# Designing a minibinder against a 2'-5' RNA ligase family protein

The target is a 2'-5' RNA ligase family protein from Spirochaetales.

Target sequence: MYSKNTAIHRWLVLIPHRDSLKPIHELQRRLWQSGVTGGRLLPPLVYVDTVDKPIRSDQCKVLAQQLRQRSQERNEDGYIDGMSPGLYNLPGSITVLGLSLSLHKPNLILQDKPDVITAKPEQAAEPFLVIALEAGEGVLELARKLYQETGPFRFRQGAVANLAFSLQENGNSSISCRWELGKPYWMAHHG

Starting design, 86 residues: MSEEGKELINKILDEAWYDAIVSENKEEAEELAKKVEEKYGSNEEMKEVVEQYKEVAKKFEDYAEYKLVIEYDPKTGELYVGLRKE

All structures and binding effects here, however plausible, are computed and not measured.

The binder sits on the target mainly through its first helix and first strand. On the helix, Asn10 and Asp14 engage target Arg40, Trp17 lies against target Pro43, Pro44 and Trp179, and Tyr18 meets target Arg18 and Leu21. The strand pairs with a target strand, making backbone hydrogen bonds from Ile70 to target Trp179 and from Tyr72 to target Cys177.

Mutations always refer to the binder. Each variant is built on and compared with the current lead, initially the starting design.

## 1. Y18E/D73Y

With Y18E/D73Y, predicted affinity falls sharply. Tyr18 had rested against target Arg18 and Leu21, while Asp73 hydrogen-bonded to target Asn170 and Ser174. The variant cannot be placed reliably. Glutamate offers less nonpolar surface and tyrosine may crowd a small polar site, so either could be responsible.

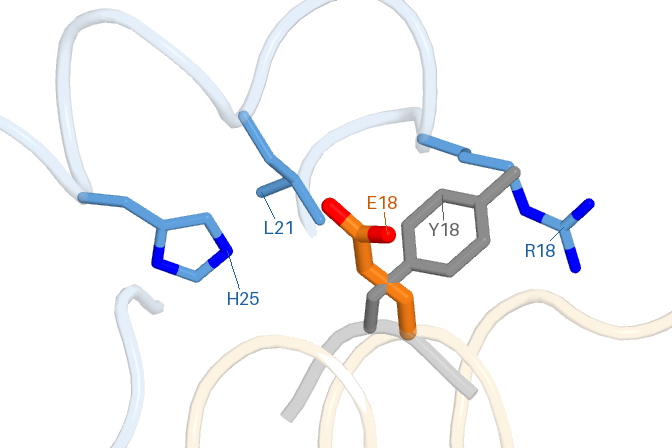
Y18E is shown with the old side chain gray, the new one orange, and target Arg18, Leu21 and His25 blue. In every panel, a dashed line is a polar contact in that particular model; the description keeps to bonds found in a majority of the models.

## 2. N10S/I70R

N10S/I70R is a poorer predicted binder. Ser10 still touches target Trp32 and hydrogen-bonds to target Arg40, but no longer packs against that arginine. Arg70 preserves the contacts with target Trp179. The cost may come from the shorter helix side chain or from adding positive charge near an arginine-bearing surface.

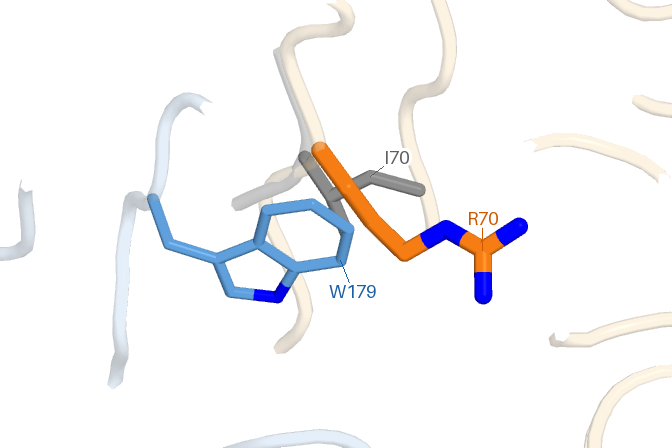
I70R is shown beside target Trp179.

## 3. N10Q/I70Q

Predicted binding is improved by N10Q/I70Q, which becomes the current lead. Gln10 keeps the contacts with target Trp32 and Arg40 and adds a hydrogen bond to the latter, plausibly through its longer reach. Gln70 holds target Trp179 as isoleucine did. Binder Leu68 gains a backbone bond to target Leu181, but it did so in variant 2 as well, so that alone cannot explain the gain. Neither mutation can be credited separately.

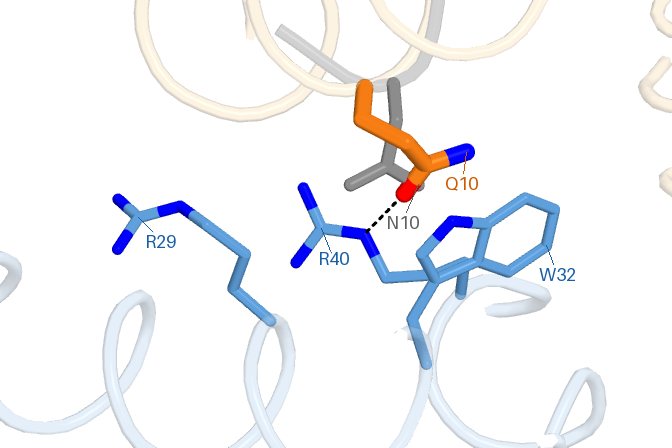
N10Q is shown with target Arg29, Trp32 and Arg40.

## 4. V22S/N43Y

The predicted effect of V22S/N43Y is strongly negative, and no dependable binding mode emerges. Serine removes nonpolar surface where helix residue Val22 met target Trp186. Asn43, in a binder loop, had no lasting target contact, so any effect there may be indirect.

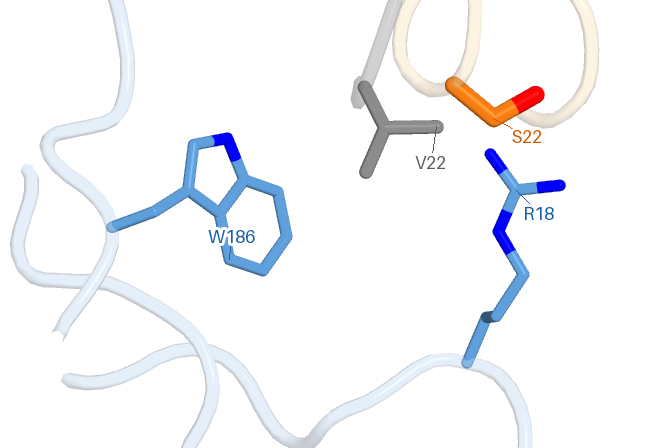
V22S, overlaid on the earlier design's pose, is shown with target Arg18 and Trp186.

## 5. V69I/Q70R

V69I/Q70R is predicted to be very harmful. These strand neighbours face opposite ways, Val69 toward target Arg178 and Glu180, and Gln70 toward target Trp179. The new contacts are uncertain. Arg70 has now appeared in two poorer predicted binders, suggesting that its charge or length suits the site badly, though it is never tested alone.

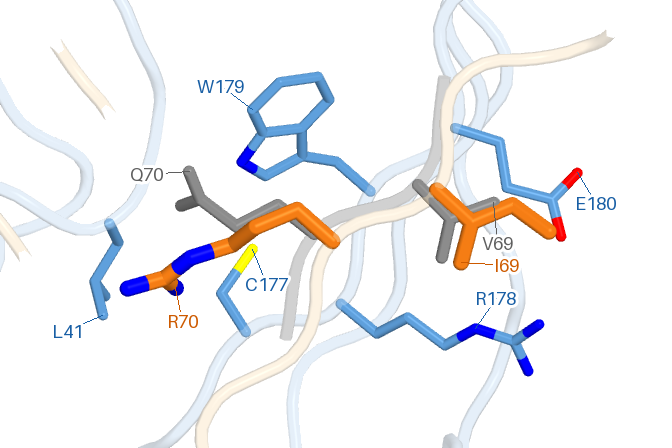
V69I and Q70R are shown with target Leu41 and Cys177 through Glu180.

## 6. Q10S/Y18W

Q10S/Y18W reduces predicted binding. Ser10 still hydrogen-bonds to target Arg40 but gives up packing against it and target Trp32. Trp18 keeps target Leu21 and reaches target Ile15, Pro43 and Leu181, but loses tyrosine's other contacts, including a hydrogen bond to the target Arg18 backbone. The new hydrophobic contacts apparently do not repay the combined losses.

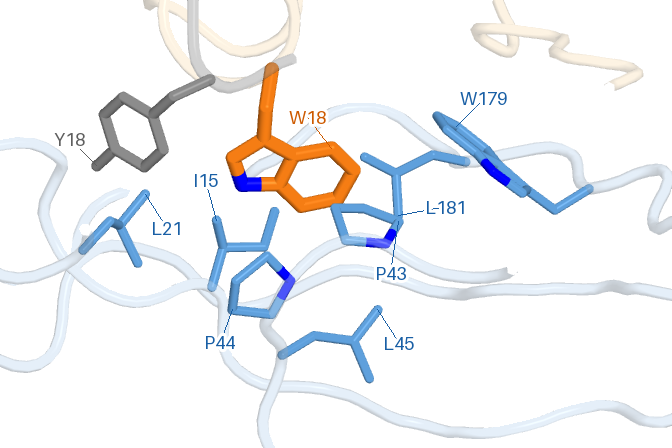
Y18W is shown among target Ile15, Leu21, Pro43, Trp179 and Leu181.

## 7. E24Y/D73L

E24Y/D73L is a far poorer predicted binder, with no trustworthy placement. Loop residue Glu24 had hydrogen-bonded to target Trp186, and Asp73 to target Asn170. Leucine's side chain cannot make such a bond, and the result echoes the replacement of Asp73 in variant 1, although the bulky Tyr24 may contribute.

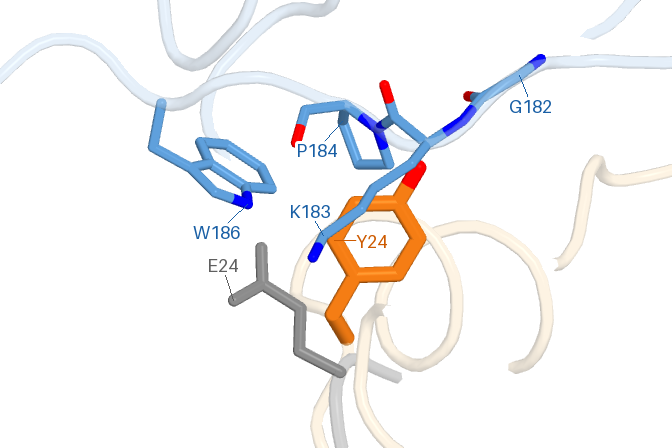
E24Y, overlaid on the earlier design's pose, is shown with target Lys183, Pro184 and Trp186.

## 8. E7R/Y66L

Predicted affinity falls steeply with E7R/Y66L, leaving the arrangement uncertain. Glu7 on the helix only grazed target Trp32, and Tyr66 on the strand had no consistent partner on the target. These contacts do not explain the loss.

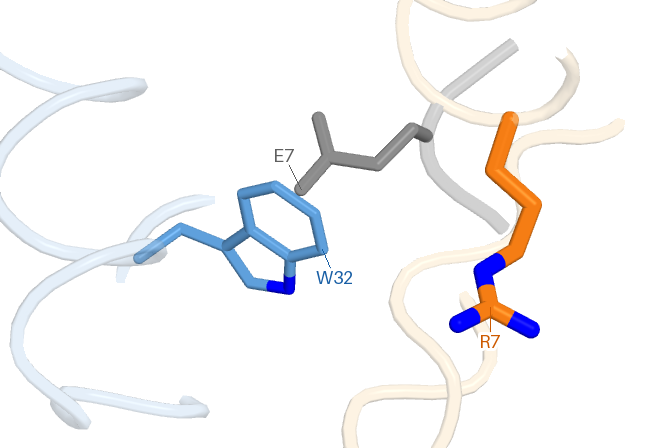
E7R is shown beside target Trp32.

## 9. Y66W/E71I

For Y66W/E71I, predicted binding is greatly reduced and no clear pose is found. Tyr66 had no steady hold on the target, whereas Glu71 lay against target Tyr2 and Arg178. Isoleucine removes a negative charge beside that arginine, a plausible cost that cannot be separated from the larger ring at position 66.

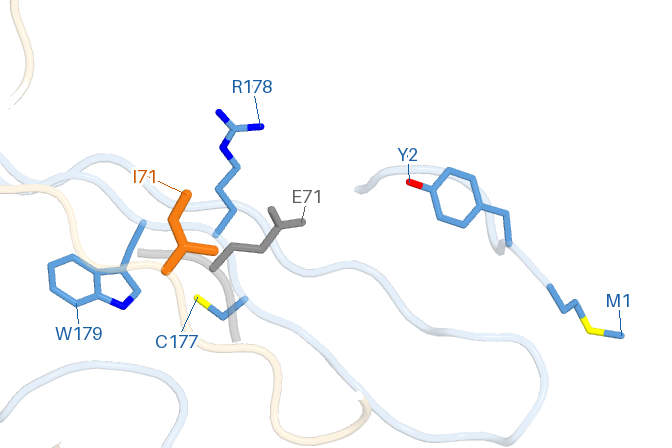
E71I is shown with target Tyr2, Cys177, Arg178 and Trp179.

## 10. K67V/V69I

K67V/V69I has a positive predicted effect and is carried into the current lead. Val67 touches target Glu180 as lysine did, while Ile69 contacts target Arg178 and Glu180 more lightly than valine did. Direct contacts therefore explain little. Valine favors strand geometry more than lysine does and may steady the pairing edge. Ile69 is tolerated here, which casts further suspicion on Arg70 in variant 5.

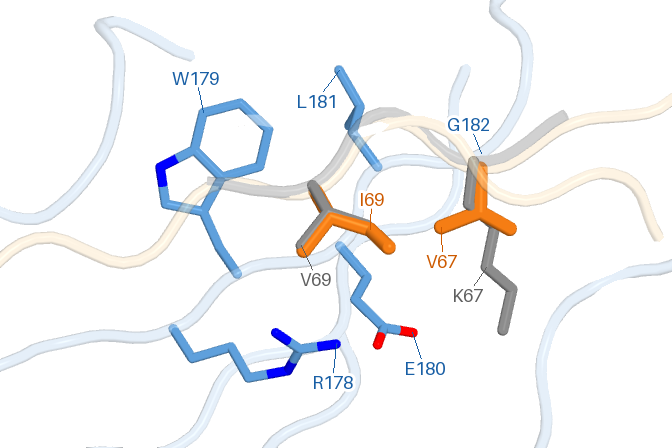
K67V and V69I are shown along target Arg178 through Gly182.

## 11. I21Y/D73L

With I21Y/D73L, the predicted effect is strongly negative. Helix residue Ile21 had nestled against target Ile15, Trp179 and Leu181. Tyr21 instead packs against target Leu181 and Pro184 and hydrogen-bonds to the nearby backbone. Leu73 loses aspartate's bonds to target Asn170 and Ser174. The whole binder shifts, and Gln10 loses its hydrogen bonds to target Arg40. Extra bulk at 21 or the missing polar anchor at 73 could drive this movement.

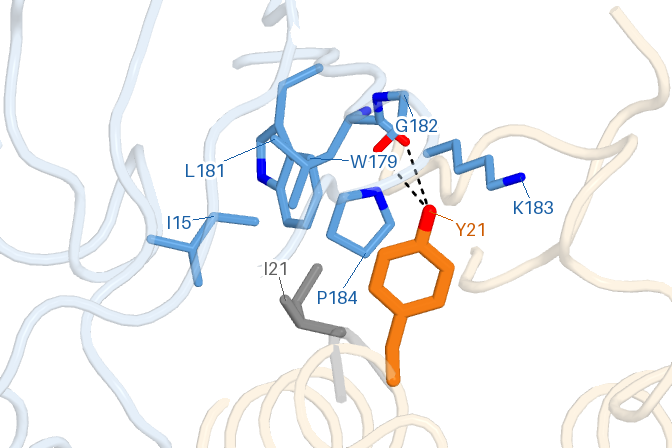
I21Y is shown with target Ile15, Trp179, Leu181, Gly182 and Pro184.

## 12. L13E/A64L

L13E/A64L is a much poorer predicted binder and cannot be positioned with confidence. Leu13 only brushed target Arg40, as loop residue Ala64 did target Lys183, so the contacts offer little explanation. A charge at position 13 might disturb the helix's own packing.

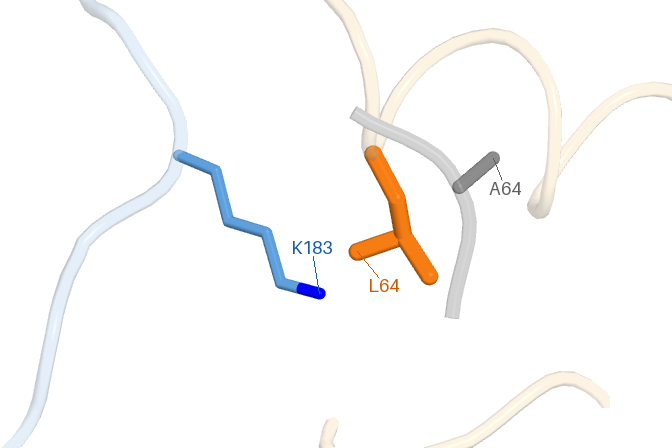
A64L, overlaid on the earlier design's pose, is shown beside target Lys183.

## 13. Y66S/Y72M

Y66S/Y72M is predicted to be severely harmful. In the current lead, Tyr66 packs and backbone-pairs with target Lys183, while Tyr72 lies against target Arg40 and pairs with target Cys177. The variant's placement is unresolved. Serine and methionine could make the same backbone bonds, so losing one or both rings is the likelier cause.

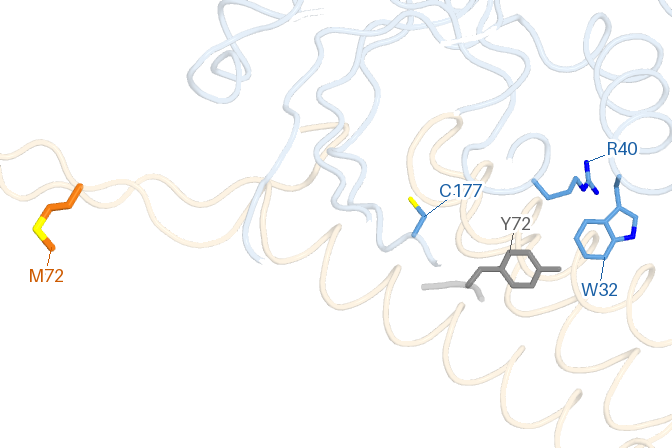
Y72M, overlaid on the earlier design's pose, is shown with target Trp32, Arg40 and Cys177.

## 14. V22S/S42K

Predicted affinity rises with V22S/S42K, making it the current lead. Ser22 only skims target Arg18 and Trp186, where valine packed, and position 42 stays in a loop without steady target contact. The benefit may be indirect: binder Glu7 gains a salt bridge to target Arg29 and binder Trp17 reaches target Leu181, although binder Tyr66 releases target Lys183. Variant 4 also contained V22S, so N43Y now looks the likelier problem there, allowing for the different background.

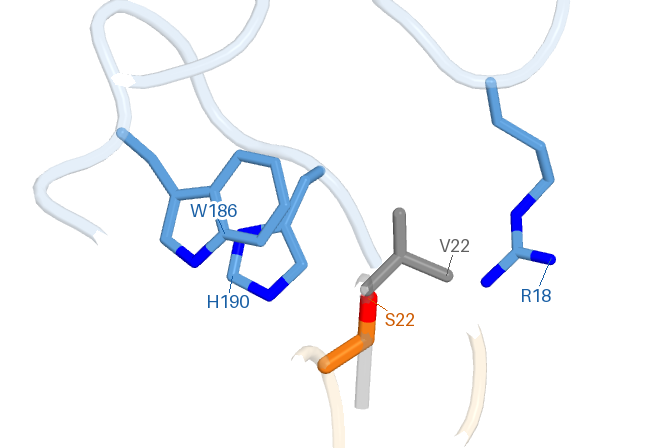
V22S is shown with target Arg18, Trp186 and His190.

## 15. Y72E/Y80A

Y72E/Y80A greatly reduces predicted binding. Glu72 forms a salt bridge with target Arg178 but loses tyrosine's contacts with target Arg40 and Cys177. On the second strand, Ala80 drops a faint contact with target Arg178. The binder moves, and Gln10 leaves target Trp32. A new charge pair seems a poor exchange for aromatic packing and strand pairing.

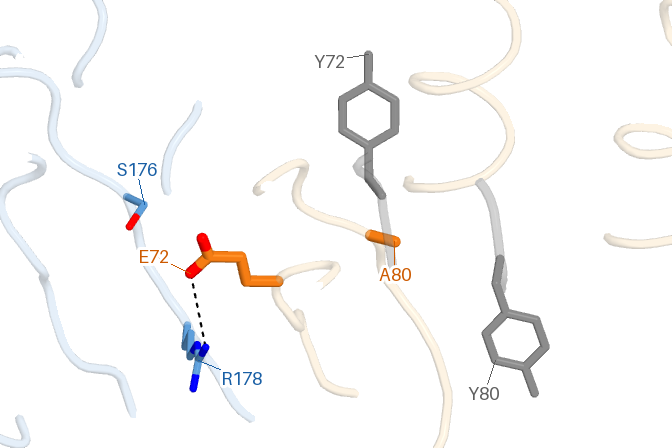
Y72E and Y80A are shown with target Ser176 and Arg178, with the old binder overlaid on the new pose.

## 16. D19G/P74K

The predicted effect of D19G/P74K is negative. In its loop, Lys74 keeps proline's contacts with target Thr37 and Leu41, adding a salt bridge to target Glu134 and a backbone bond to target Ile175. Gly19, however, loses aspartate's salt bridge to target Arg18. That loss, or the flexibility from putting glycine in a helix and removing a proline, may outweigh the additions.

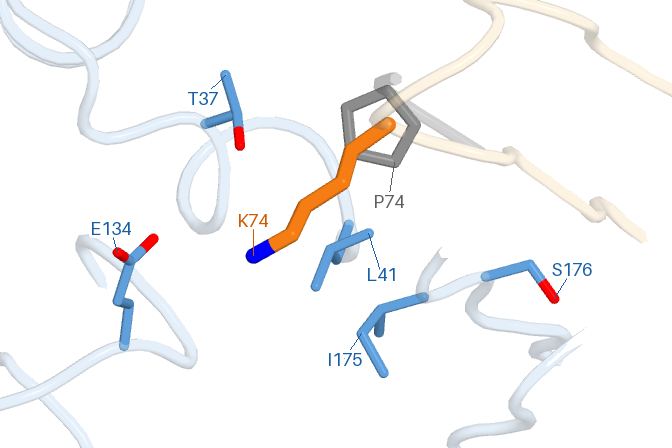
P74K is shown with target Thr37, Leu41, Glu134 and Ile175.

## The resulting design

Variant 14 is the best overall and a far better predicted binder than the start, with a confidently modelled interface. It carries N10Q/V22S/S42K/K67V/V69I/I70Q.

Final sequence: MSEEGKELIQKILDEAWYDAISSENKEEAEELAKKVEEKYGKNEEMKEVVEQYKEVAKKFEDYAEYVLIQEYDPKTGELYVGLRKE

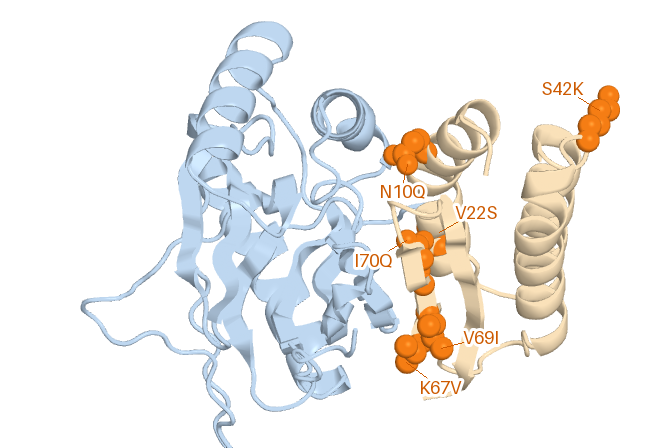
The final complex is shown with the target pale blue, the binder pale orange, and side chains that differ from the start as orange spheres.

## What this target wants

Because the mutations come in pairs, preferences at single positions are inferences. On the binder helix, the predictions favor glutamine at 10 against target Trp32 and Arg40, and acidic residues at 7, 14 and 19 facing target Arg29, Arg40 and Arg18. Binder Trp17, Tyr18 and Ile21 cover the nonpolar patch around target Ile15, Leu21 and Leu181, with Tyr18 also bonding to target backbone.

On the binder strand, they favor backbone pairing from positions 68, 70 and 72 to target Leu181, Trp179 and Cys177. The preferred side chains are β-branched at 67 and 69, neutral glutamine at 70, acidic at 71 beside target Arg178, aromatic at 72, and aspartate at 73 near target Asn170.

The predictions argue against serine at 10, arginine at 70, bulky replacements for binder Asp73, and removing the tyrosines at 18, 66 and 72. They also disfavor new contacts that come at the cost of shifting the helix and strand.